# A nanobody against a bacterial Nudix hydrolase domain

The nanobody covers a mixed surface on its target, a bacterial Nudix hydrolase domain-containing protein. Strands present charged and aromatic side chains, neighbouring loops offer a tryptophan, a tyrosine and backbone groups for hydrogen bonding, and a helical stretch adds acidic residues. All structures and binding effects described here are predicted by computation, and none has been measured.

Target sequence: MGFHDLYRMSSHAVITNHQQQVLLLKATYANQAWGLPGGGLDVGETIHQALLRECQEELGCTVEIAYLSGVYYHSAVNSHAFIFRCYLPEQAQIKLSDEHSAYEWFNLDELTDVQQKRVQDCLSFQGMVQSASF

Starting nanobody: QVQLVESGGGMVQPGGSLRLSCAASGFTDDHYLMSWVRRAPGKGPEWVSDILLINGRIWYADSVKGRFTISRDNAKNTLYLQMNSLKPEDTALYYCARTEVGFPPGAAHWGQGTQVTVSS

Residues are numbered sequentially along each chain, without an antibody numbering scheme. Each variant is made from the incumbent, the best design so far, and compared with it.

## The CDR2 face and neighbouring loops

W59K replaces a CDR2 tryptophan that lies against the target's Trp34, Glu104 and Phe106. Computed binding goes down sharply, and the variant cannot be placed on the target with confidence. Lysine could in principle pair with Glu104, but that probably cannot make up for losing a broad ring between aromatic neighbours.

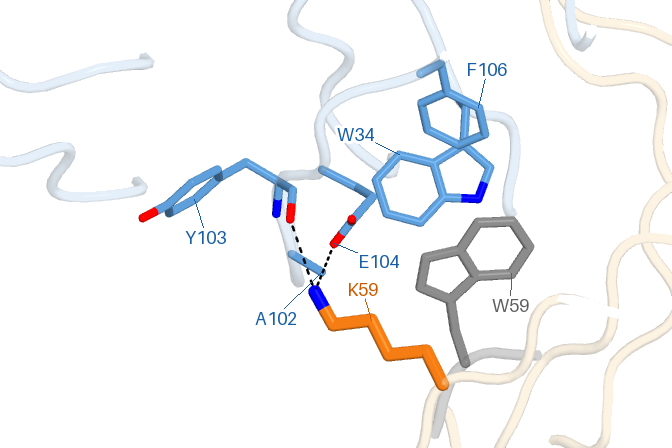
W59K beside target Trp34, Glu104 and Phe106, with the old side chain in gray, the new one in orange and target residues in blue. Each close-up shows one of several predicted models, with close polar atoms joined by dashes; the discussion ignores those that don't recur across predictions.

In CDR3, F103H alters a ring that rests on target His74 and Val114. The change is predicted to be neutral and is not kept. Histidine instead meets target His12 and Gly35, with its backbone hydrogen-bonded to Arg118, while binder Val101 loses its backbone bond to target Thr112. The gains and losses may roughly cancel.

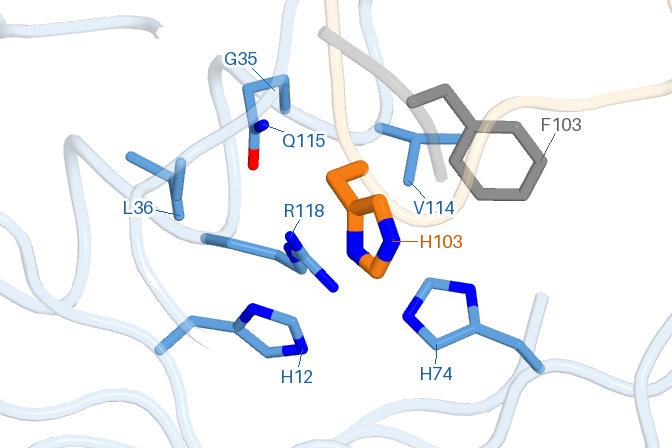
F103H among target His12, Gly35, His74, Val114 and Arg118.

L52K puts a positive charge where a CDR2 leucine leans on target Glu110. This variant is predicted to bind far more weakly, with no reliable bound arrangement. A nearby acid does not guarantee a useful salt bridge: binder Asn55 and Arg57 already engage Glu110, and leucine may supply the nonpolar packing that supports them.

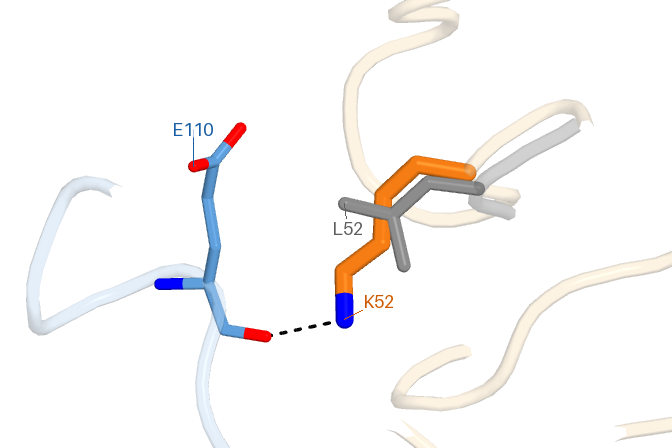
L52K next to target Glu110.

E100D shortens a CDR3 acid that sits against target Thr112. Computed binding is essentially unchanged, and Glu100 stays. Aspartate makes the same contact, so the extra methylene appears to matter little.

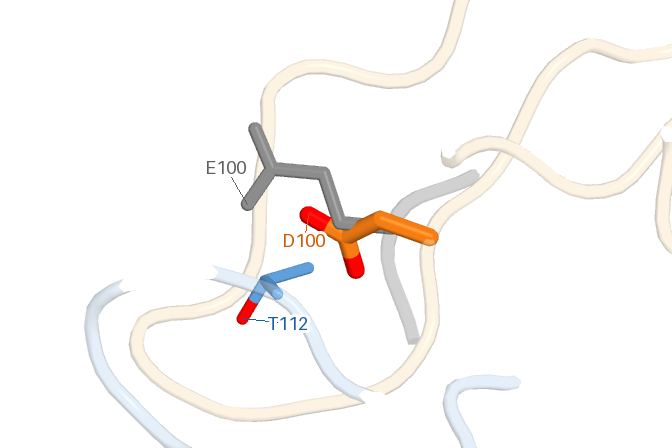
E100D next to target Thr112.

S35T adds a methyl group to a CDR1 serine that only grazes target Lys26. The variant performs about as well as the incumbent in silico and is not adopted. Threonine keeps both the hydroxyl and the marginal contact, suggesting that the methyl fits but has nothing useful to do.

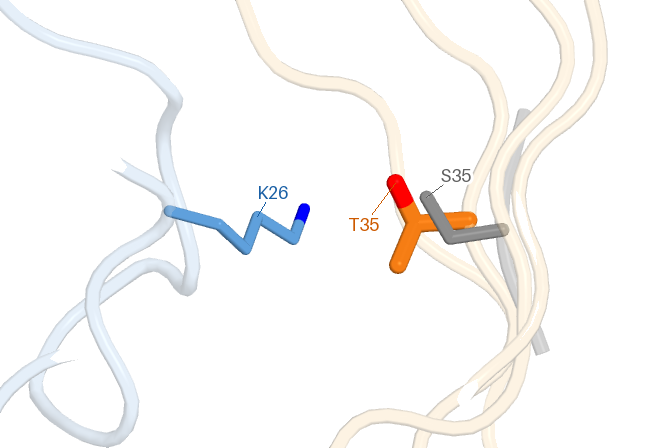
S35T near target Lys26.

R57F replaces a CDR2 arginine that lies along target Glu104, forms salt bridges with Glu104 and Glu110, and hydrogen-bonds to the backbone of Trp105. The change is predicted to be strongly deleterious, and no trustworthy complex emerges. Phenylalanine has neither a charge nor a side-chain donor, so it probably leaves this acidic patch unsatisfied.

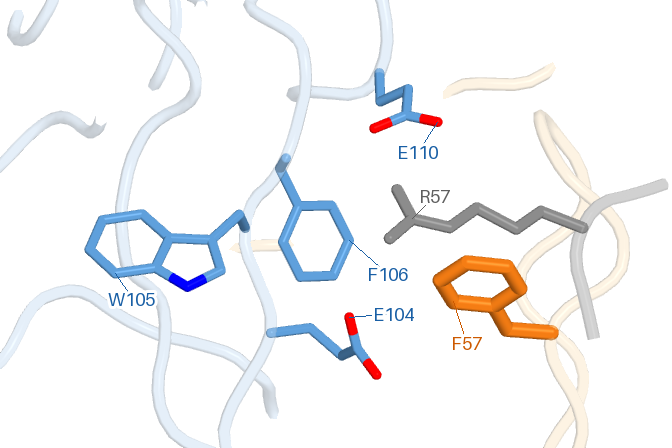
R57F with target Glu104, Trp105, Phe106 and Glu110.

## CDR3 and CDR1 around the target's loops

P105Y introduces a large aromatic side chain in CDR3, where proline just brushes target Val77. Computed binding goes up, and this variant becomes the incumbent. The tyrosine settles against target Tyr29, Ala30 and Val77, and the backbone of binder His31 gains a hydrogen bond to target Thr112. The ring probably helps by covering loop surface that proline could not reach.

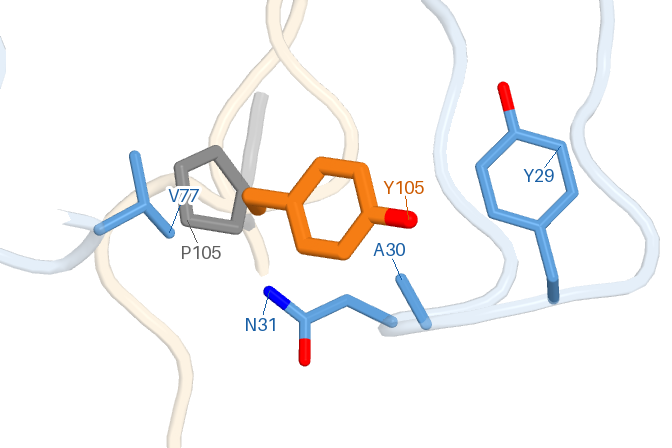
P105Y with target Tyr29, Ala30, Asn31 and Val77.

T99I swaps a hydroxyl for a larger nonpolar group on a CDR3 residue that contacts target Asn31. The variant underperforms in silico, so threonine stays. Isoleucine touches target Ala33 instead, and the bond from binder His31 to target Thr112 disappears. In this setting, the extra bulk may shift how the loops sit.

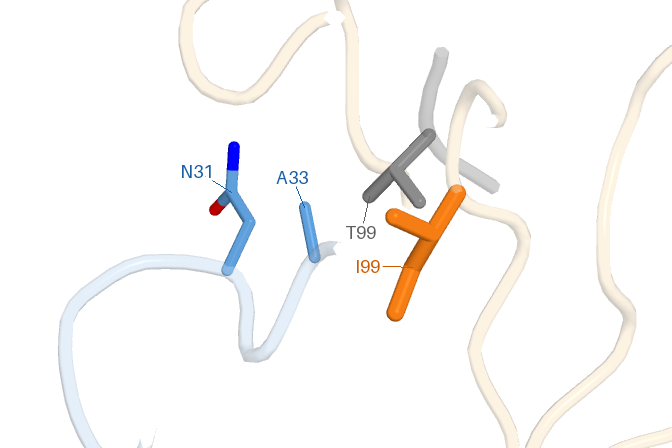
T99I beside target Asn31 and Ala33.

S35A removes the hydroxyl from the CDR1 serine at the fringe of target Lys26. The change is predicted to be deleterious. Alanine has no persistent target contact, and binder His31 again loses its bond to Thr112. Since threonine is tolerated here, the hydroxyl may support the nanobody's local structure, although the direct contacts do not establish this.

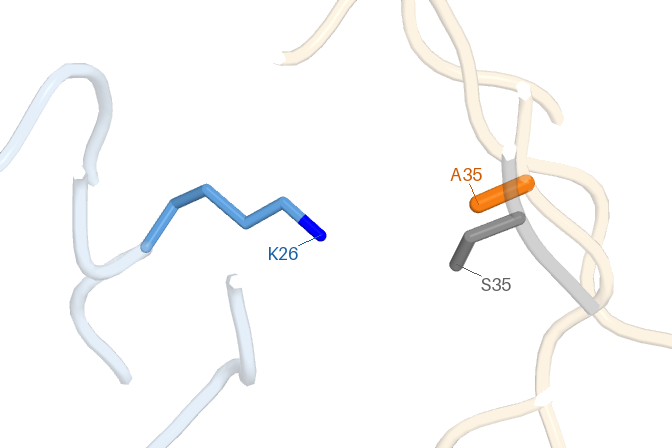
S35A near target Lys26.

Y105N puts a small amide in place of the binder tyrosine that covers target Tyr29, Ala30 and Val77. Computed binding goes down. Asparagine only skims target Asn31 and Val77. Together with the proline comparison, this suggests that the ring's packing matters, and that simply removing proline is not enough.

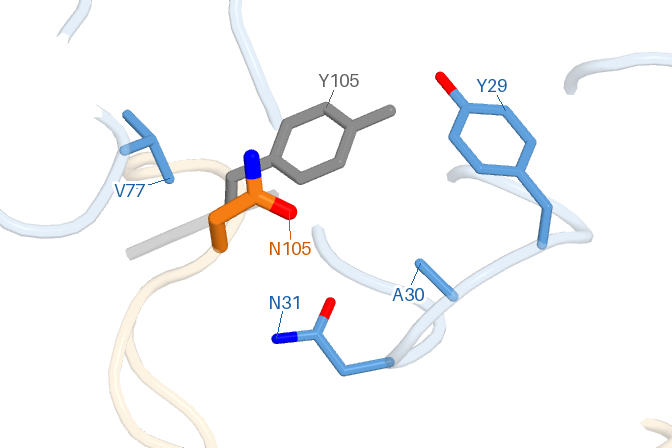
Y105N with target Tyr29, Ala30, Asn31 and Val77.

## Toward the helices and the acidic patch

F103G removes a CDR3 side chain that, in this incumbent, touches target His74 and Gln115 while its backbone pairs with that of Trp34. The change is predicted to be neutral, and Phe103 is retained. Glycine makes only glancing contacts with target Trp34, Gly35, Gln115 and Arg118. Packing is also lost between binder Val37 and target Gln32, and between binder Arg57 and target Glu104. The contacts do not explain this tolerance, but both histidine and glycine suggest that the phenyl ring is dispensable.

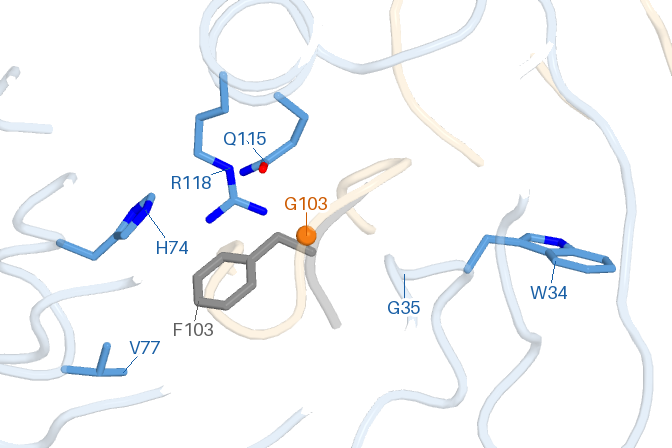
F103G among target Trp34, Gly35, His74, Gln115 and Arg118.

In CDR1, Y32W enlarges a ring that rests on target Thr112. Computed binding stays about level, and the tyrosine remains. Tryptophan finds no lasting partner on the target, so the original contact probably contributes little.

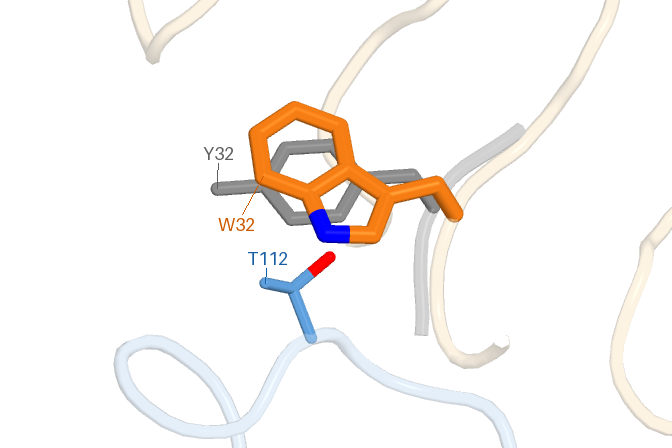
Y32W near target Thr112.

R57Y places a phenol where the CDR2 arginine bridges target Glu104 and Glu110 and bonds to the Trp105 backbone. The variant underperforms by a wide margin in silico, and its position on the target is uncertain. Tyrosine can donate a hydrogen bond, yet it fares much like phenylalanine, which points to arginine's charge and reach as the likely requirements.

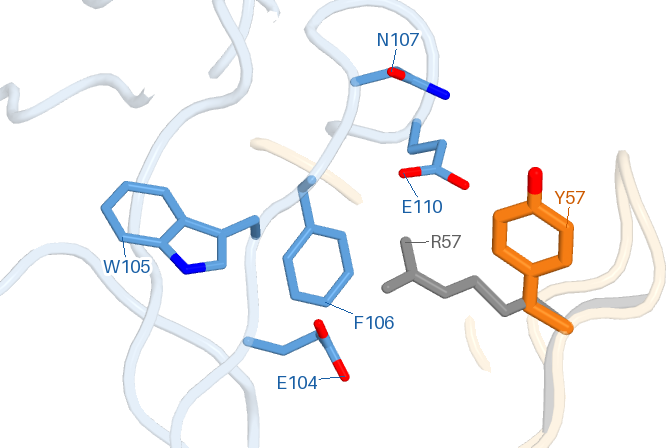
R57Y, laid onto the earlier design's pose, with target Glu104, Trp105, Phe106 and Glu110.

## CDR3 along the target's Tyr29 to Gly35 loop

P104D replaces a CDR3 proline that lies against target Ala27 and Tyr29 and hydrogen-bonds through its backbone to Asn31. The variant is predicted to bind more tightly and becomes the incumbent, now carrying P104D+P105Y. Aspartate stays against target Tyr29 and hydrogen-bonds both to it and to the Gly35 backbone. Binder Trp110, in the framework, gains a bond to target Asn31, while binder Tyr105 leaves target Val77. The new polar contacts, perhaps helped by a freer backbone, seem to outweigh the losses.

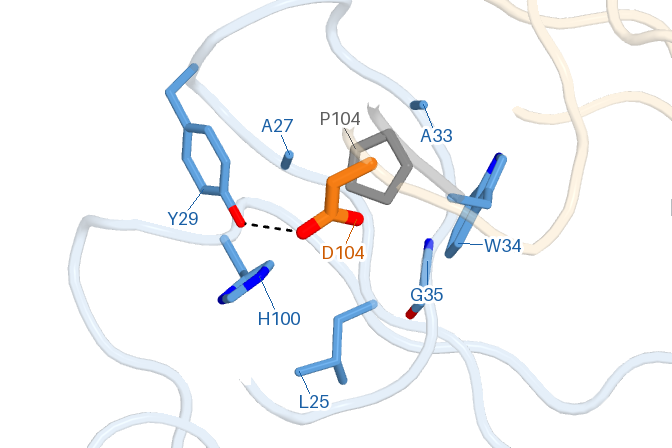
P104D with target Ala27, Tyr29, Trp34 and Gly35.

T99I is now made in this background, where the binder's threonine barely reaches target Asn31 and Ala33. It outperforms the incumbent in silico and is carried forward. Isoleucine packs against both residues, whereas earlier it traded one for the other. The two backgrounds differ only by P104D, so that change probably repositions CDR3 enough for the larger side chain to fill a gap.

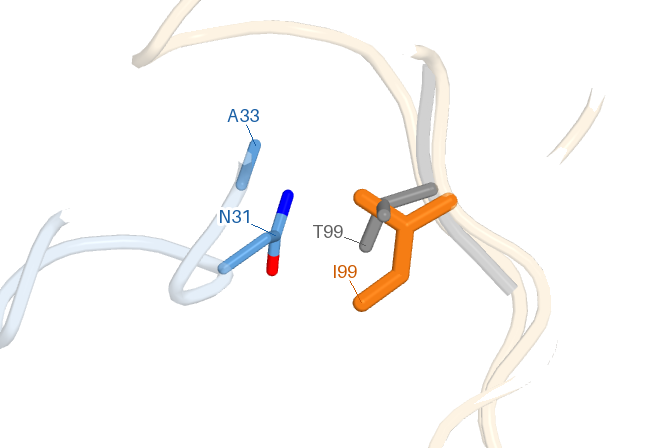
T99I in the P104D+P105Y background, beside target Asn31 and Ala33.

G102Q adds a side chain to a CDR3 glycine whose backbone hydrogen-bonds to the target's Trp34 backbone and to Arg118. Computed binding goes down steeply. Glutamine touches target Val114, but both bonds are gone. Although binder Tyr105 regains target Val77, binder His31 loses its bonds to target Asp109 and Thr112, and binder Tyr32 also comes off Thr112. Glycine probably permits a close backbone approach that glutamine disrupts, with effects reaching CDR1.

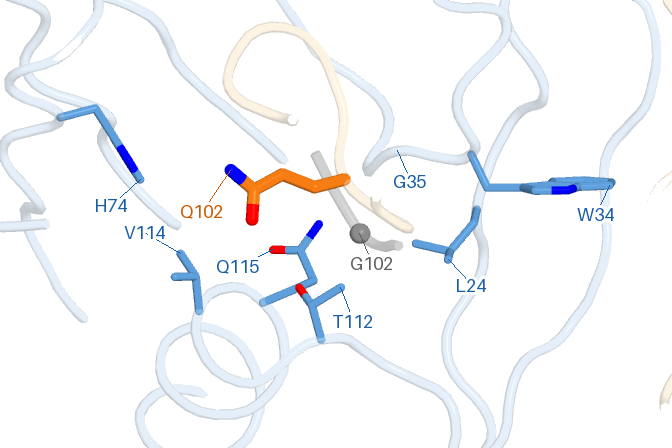
G102Q among target Trp34, Gly35, Thr112, Val114 and Gln115.

## The whole interface

The best design carries T99I+P104D+P105Y, all in CDR3. It is predicted to bind far more tightly than the starting nanobody, and its interface is modelled with confidence.

Best design: QVQLVESGGGMVQPGGSLRLSCAASGFTDDHYLMSWVRRAPGKGPEWVSDILLINGRIWYADSVKGRFTISRDNAKNTLYLQMNSLKPEDTALYYCARIEVGFDYGAAHWGQGTQVTVSS

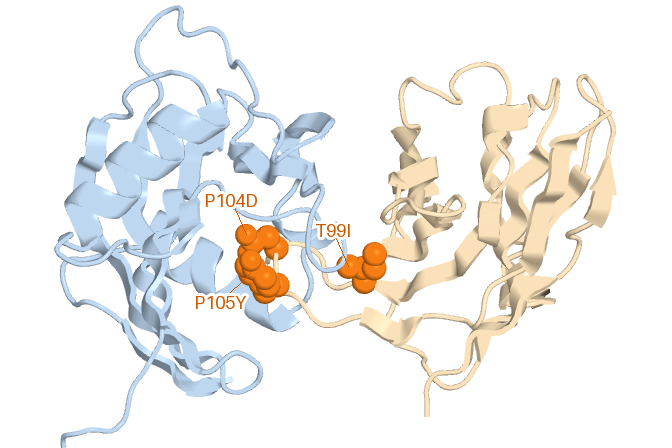
The whole complex, with the target in pale blue, the nanobody in pale orange and the side chains of T99I+P104D+P105Y as orange spheres.

Against this target, the predictions favor a CDR2 that combines charge pairing with nonpolar packing. Binder Arg57 spans target Glu104 and Glu110, binder Trp59 covers target Trp34 and Phe106, and binder Leu52 packs alongside. Aromatic replacements for Arg57, and lysine at 52 or 59, are strongly disfavored despite the nearby acids. Binder Asp50 also pairs with target Lys26, though no variant tests its contribution.

In CDR3, the predictions favor glycine at 102 for close backbone pairing, aspartate at 104 to hydrogen-bond with target Tyr29, and a large ring at 105 to cover target Tyr29 and Ala30. Isoleucine at 99 is favored only once Asp104 is present. Binder positions 32, 100 and 103 tolerate the replacements tried, while position 35 appears to prefer a small side chain with a hydroxyl. The main things to avoid are added bulk at binder Gly102 and any loss of the charged and aromatic contacts made by CDR2.